Biochemist: Which surface of this Streptomyces lipase does the minibinder cover?

The target is: MLAAVVALLVPTATVRAQPAAPSAVARMPVVFVHGYNADPGVWGGLRADFKADGYTDAELFSFGYDTHRSVNEVLSGELAAYVEGVKRQTGASRVDLVSHSFGSLVTRWYVKFDAAGQASVAHWASLAGPNHGTSTAWACALWDQACRDMTPGSYVQKGLASGDETPGTVRYATWWSNCDEVINPDNSVPLTGATNNAAGCLAHNDLLGDDAVSEGVRSFLGS

The starting binder is: QTELEEFKELMEEAKKLAKEKGFDVDNNDDYDYEDAFKQFKEDFKDYGDLTMREIFEVLKKIVFN

Co-folded model of the target and the binder:
Amino acid sequence: MLAAVVALLVPTATVRAQPAAPSAVARMPVVFVHGYNADPGVWGGLRADFKADGYTDAELFSFGYDTHRSVNEVLSGELAAYVEGVKRQTGASRVDLVSHSFGSLVTRWYVKFDAAGQASVAHWASLAGPNHGTSTAWACALWDQACRDMTPGSYVQKGLASGDETPGTVRYATWWSNCDEVINPDNSVPLTGATNNAAGCLAHNDLLGDDAVSEGVRSFLGS
Amino acid sequence: QTELEEFKELMEEAKKLAKEKGFDVDNNDDYDYEDAFKQFKEDFKDYGDLTMREIFEVLKKIVFN
């Protein structure tokens, strides 16, 4: 009786379960970065194509942000934090970036200038990015910092063009269209040191849904 | 009133509309209206039957919708 009472009073050691490891993913996670006045919903079609190739929703991430903010002062830092979250959640040390339009400036600034950018990214893909600016940015540059960042010769454009515009060991690819009504000139999209893909004659937003563009992006990320 | 002066007025109207729609509108003291007007004319050169105000109604739909 006395020995049984003493056994009941001994604190049971709590066996601490090991913290759940981050989910190990089969593929490098993909982070999608939408363009000006858009939202993460624009990626629905392309994400479906990735899933048909065997990706899961645990490997596909659509970054949402306020598209009226500064690339270098606000948005690249927000993307950096998002990418760190994706790496923690998936257990991956790197991600692939797929961006459309203005989103390509956010991803370029991150990759080129963020302290973690080069080490965190394997492939960088740009659909119709104003990678050397666009002359149509005048339409909102009077009041919108994002539009000024898209203006040829802006601080962001000068920073991205300085030195090597495709720095490090990241692999870069672009898709551009002869008929893009937003990116003028059309040759603003291609980058020296990237694989630059002509997408034919597509409207600016139609690159998001084009089957050949989708296949090219998925093939590039698998390379 | 010159076409440039009309262009400036229409740009200021668009800025006011952006503010009314809740955009984080700022001031760009370095905005080059003359260069912007040149770009406007090039971008809308095929819209020859529309007045400048009519073209701006199209532009507002693109920028704000």

Structural biologist: A largely hydrophobic helix and loop carrying the target's W138, L142 and W143, with R148 nearby. The binder meets them with three helices and the loop after its first helix. Every structure and binding outcome here is computed, not measured.

Biochemist: Does predicted binding survive the binder swap M11F?

Structural biologist: No, it weakens greatly. M11, in the first helix, lies against the target's W138 and L142, and with phenylalanine no reliable binding mode emerges. A rigid ring may not fit where flexible methionine does.

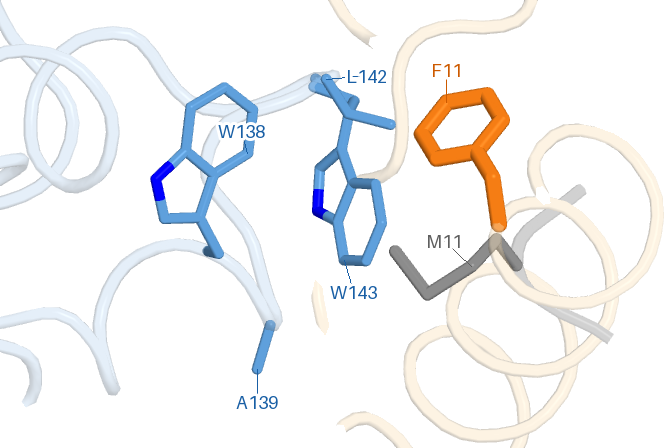
M11F beside target W138, L142 and W143, with the old side chain gray, the new one orange and target residues blue. The close-ups each come from a single predicted structure, whose polar contacts are dashed; the text counts only contacts that most of the models share.

Biochemist: What affinity change is expected for Q39W?

Structural biologist: None to speak of. Q39, in the second helix, hydrogen-bonds to target S135 and touches W138. Tryptophan gives up that bond but touches both residues, plus T151 and P152, while contacts around target W143 rearrange. Gains and losses may cancel, and Q39 stays.

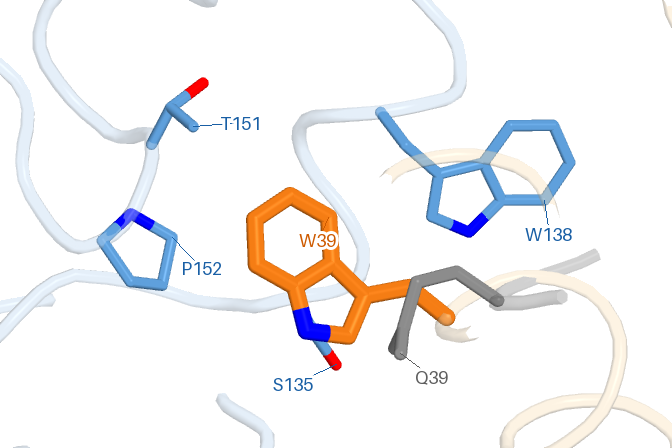
Q39W with target S135, W138, T151 and P152.

Biochemist: Is the F64A variant predicted to bind worse than the working design?

Structural biologist: Yes, worse. F64, in the third helix, rests against target W143, whereas alanine makes no lasting contact. The backbone hydrogen bond from binder V63 to target N37 also goes, so the ring probably helps anchor this end.

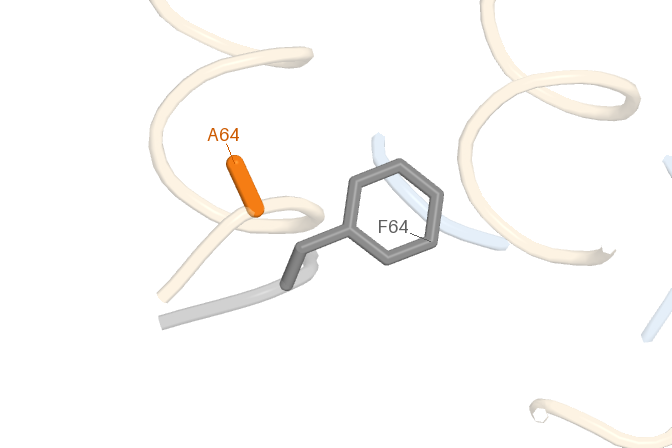
F64A, with the old binder laid onto the new pose and no target residue close enough to draw.

Biochemist: Briefly, how does F7W change modelled binding?

Structural biologist: It erodes it. Either ring reaches target W138 from the first helix, but with tryptophan, binder M11 leaves W138 and binder N28 loses its hydrogen bond to target A141. New contacts, including a hydrogen bond from binder Y47 to target N184, apparently don't compensate.

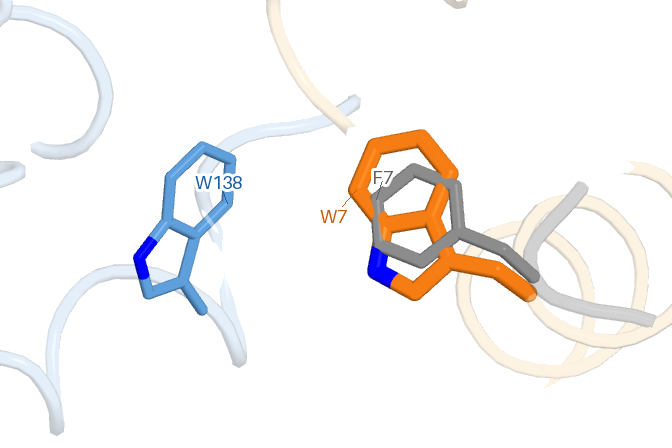
F7W beside target W138, with the old binder laid onto the new pose.

Biochemist: Up, down or flat: where does A14F take predicted binding?

Structural biologist: Far down. A14, in the first helix, sits against target W143, and the variant has no convincing docked arrangement. Presumably that space holds a methyl group but not a ring.

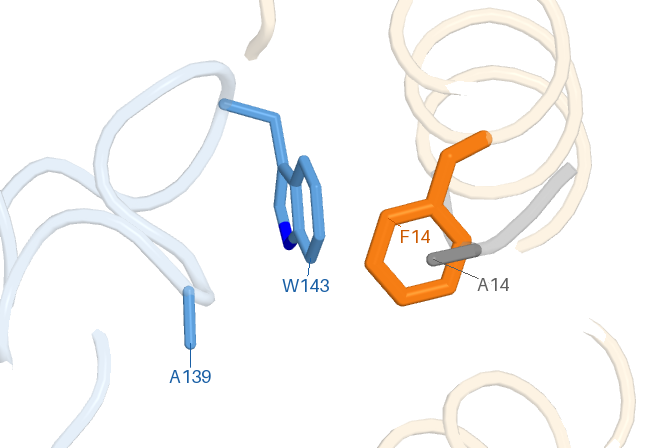
A14F with target A139 and W143.

Biochemist: In which direction does computed binding move with A36S?

Structural biologist: Sharply upward, and this becomes the working design. A36, in the second helix, only grazes target W138, while serine settles against it. The binder shifts: its M11, E12 and N27 gain contacts with target A141, L142 and W143 respectively, though its A14 leaves W143 and its D26 loses a backbone hydrogen bond there. The serine shows no hydrogen bond to the target, so the benefit may come from the new seating.

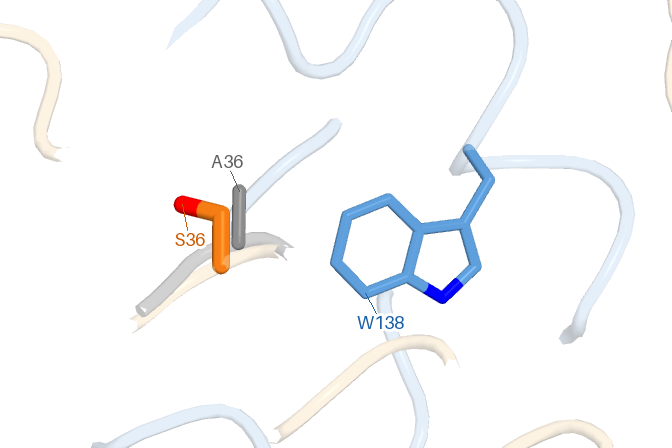
A36S beside target W138, with the old binder laid onto the new pose.

Biochemist: Does binding come through Y33R intact in the prediction?

Structural biologist: No, it weakens severely. Y33, in the second helix, covers target L142, and with arginine the binder can't be placed reliably. A charged, flexible side chain is probably a poor substitute for a ring against leucine.

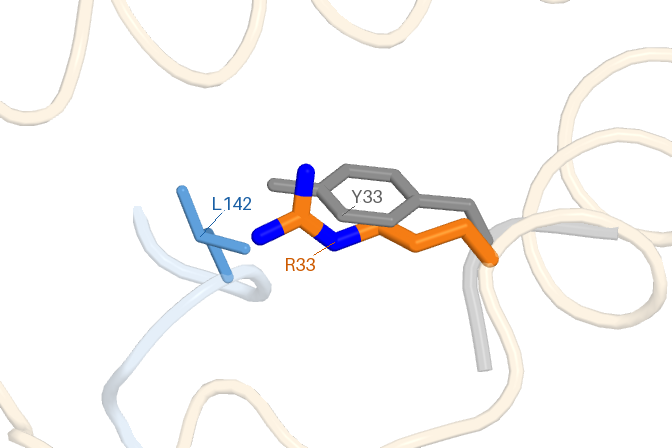
Y33R beside target L142, with the variant laid onto the earlier design's pose.

Biochemist: What is the expected effect of K15Y on affinity?

Structural biologist: A large decrease. Like lysine, tyrosine touches target L142 and W143 from the first helix. Binder N28 gains a hydrogen bond to the L142 backbone, but binder E12, N27 and V63 lose their respective contacts with target L142, W143 and T136. The bulkier ring may disturb the seating.

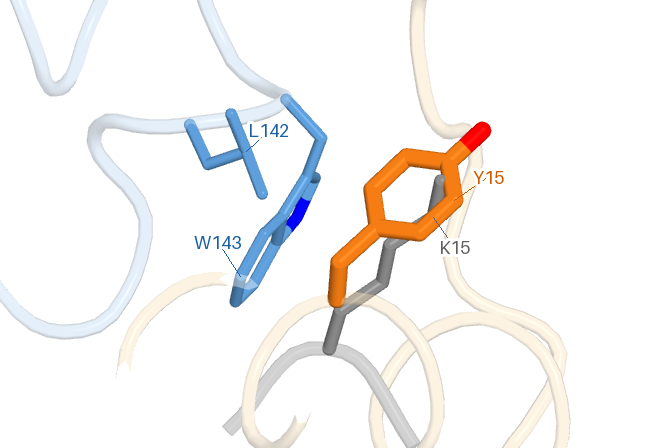
K15Y with target L142 and W143.

Biochemist: Is Y31F modelled as a weaker binder than the working design?

Structural biologist: No, they're comparable. Y31, in the binder's loop, touches target L142 and R148, and phenylalanine keeps both and adds A141. Tyrosine's initial hydrogen bond to the target's W138 backbone is already absent in the working design, which may be why the hydroxyl is dispensable. The swap isn't kept.

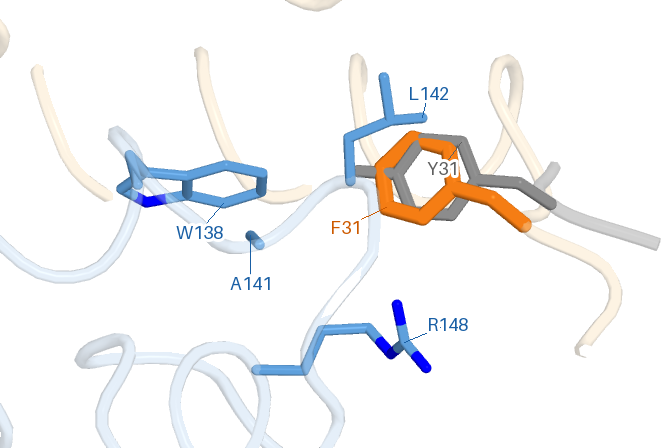
Y31F with target W138, A141, L142 and R148.

Biochemist: What does Y31I do to predicted binding?

Structural biologist: It erodes it badly. No dependable complex emerges once isoleucine replaces the ring against target L142 and R148. Since phenylalanine is tolerated, the position seems to need a ring's reach or flat face, beyond mere hydrophobicity.

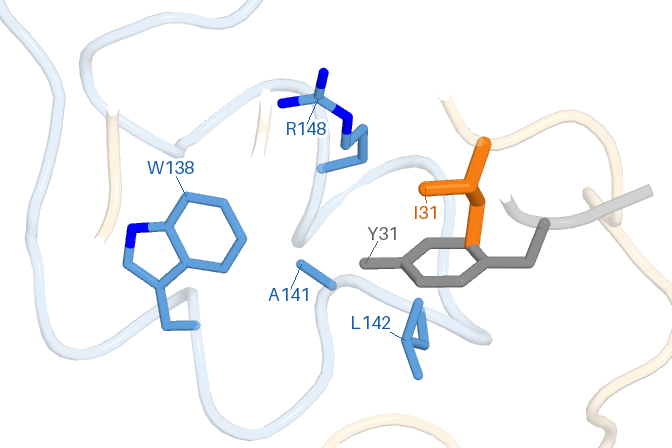
Y31I with target W138, A141, L142 and R148.

Biochemist: Is the prediction for F23M up, down or flat?

Structural biologist: Flat. In the working design, loop residue F23 just brushes target N37, and methionine finds no steady partner. There seems little to lose here, and F23 stays.

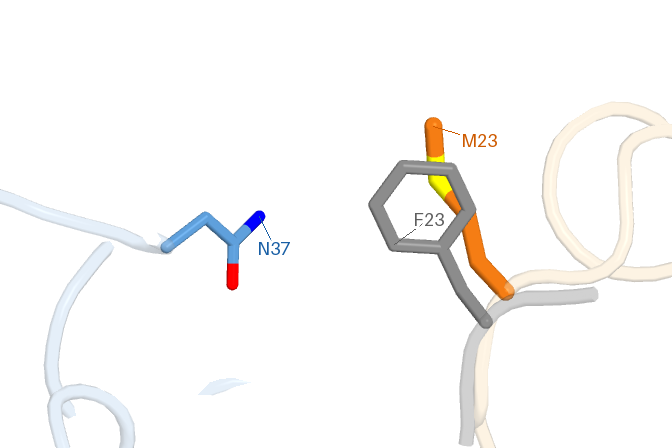
F23M near target N37.

Biochemist: Which way, if any, does D24P move computed binding?

Structural biologist: Upward, making it the working design. Loop residue D24 hardly reaches target W143, while proline lies against target H68. Binder F23 and D26 gain contact with W143, and D26 recovers its backbone hydrogen bond there, although binder F7 and M11 leave W138 and binder N27 leaves W143. Proline restricts the backbone and may hold the loop in a useful shape.

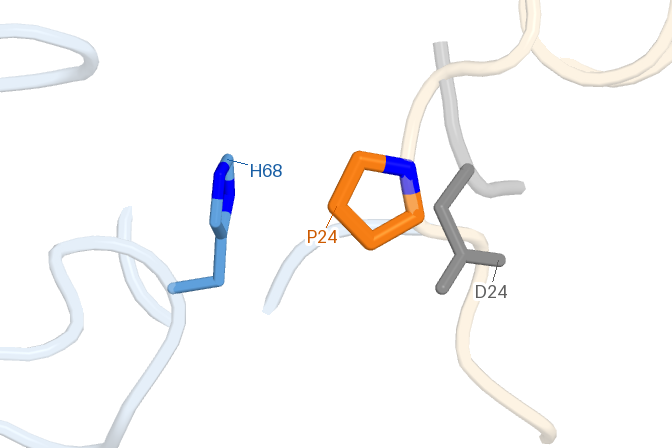
D24P beside target H68.

Biochemist: With that proline in place, does predicted binding survive Y31F?

Structural biologist: Yes, essentially unchanged. Both rings touch target A141, L142 and R148, and binder M11 regains target W138. Again the hydroxyl looks unnecessary, but removing it brings no clear gain, so Y31 stays.

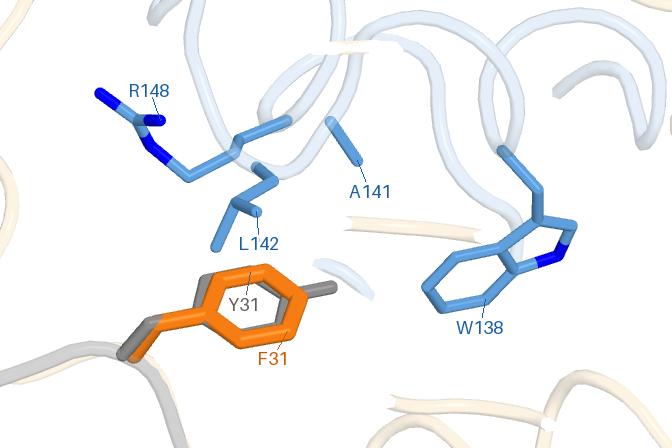
Y31F in the P24 binder, with target W138, A141, L142 and R148.

Biochemist: How is affinity expected to change with V25F?

Structural biologist: It falls steeply. Both side chains touch target W143 from the loop, and binder L59 even gains target T136, so the contacts don't explain it. The larger ring might strain the loop.

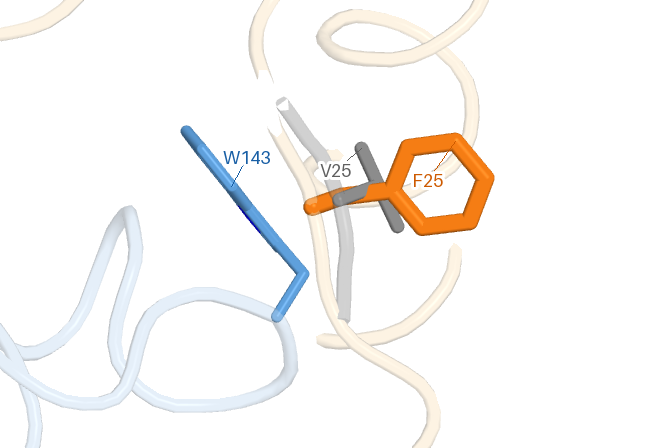
V25F beside target W143.

Biochemist: Does E12R bind worse than the working design, as modelled?

Structural biologist: No, about equally. E12, in the first helix, leans on target L142, which arginine only skims. Reversing the charge matters little, suggesting a peripheral position, and E12 stays.

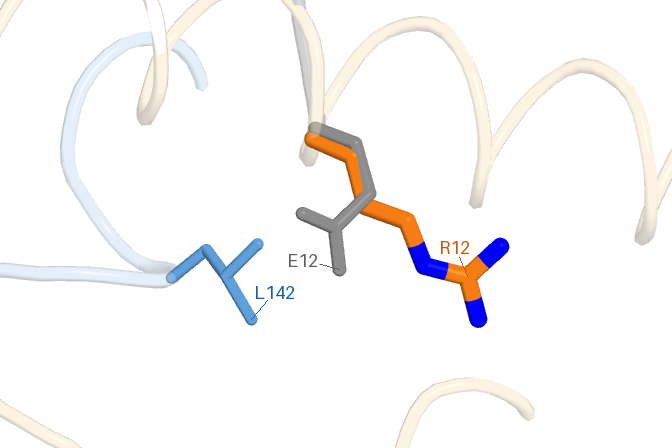
E12R beside target L142.

Biochemist: In short, how does L59I alter predicted binding?

Structural biologist: It leaves it much as it is. L59, in the third helix, lightly touches target S135, T136, W138 and A139. Isoleucine sits more firmly against all but S135, while binder D43 loses contact with S135. These changes may offset each other, and the swap isn't kept.

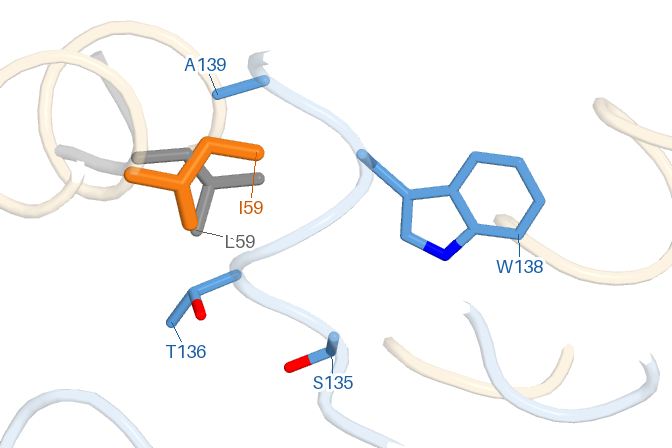
L59I with target S135, T136, W138 and A139.

Biochemist: Which design comes out best overall?

Structural biologist: A36S+D24P, which is predicted to bind far better than the start, with a confidently modelled interface.

Its sequence is: QTELEEFKELMEEAKKLAKEKGFPVDNNDDYDYEDSFKQFKEDFKDYGDLTMREIFEVLKKIVFN

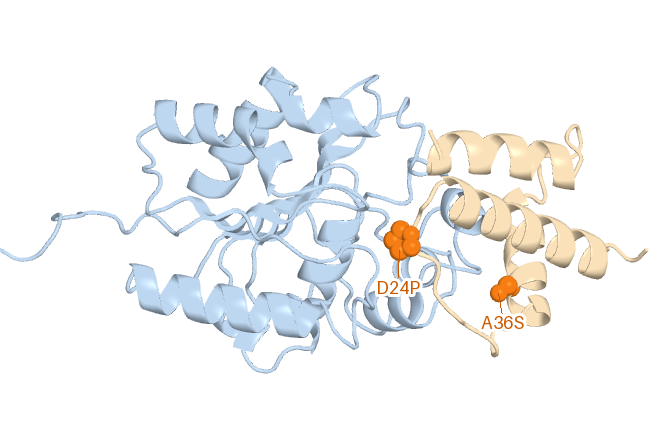
The whole final complex, with the target pale blue, the binder pale orange and the A36S+D24P side chains as orange spheres.

Biochemist: So what does this target want from a binder?

Structural biologist: The predictions favor closely fitted cover for its W138, L142 and W143. The binder's S36, Q39, F40 and D43 surround W138, its M11, K15, Y31 and Y33 meet L142, and its K15, A18, F23, V25 and F64 gather around W143. Binder D26 adds a backbone hydrogen bond to W143 and a salt bridge to target R148.

On the binder, they favor serine over alanine at 36, proline at 24, tyrosine or phenylalanine at 31, and keeping the rings at 33 and 64. Positions 12, 23, 39 and 59 tolerate the swaps tried, without clear benefit. They disfavor new or larger rings at 7, 11, 14, 15 and 25: even on this hydrophobic patch, fit appears to matter more than bulk.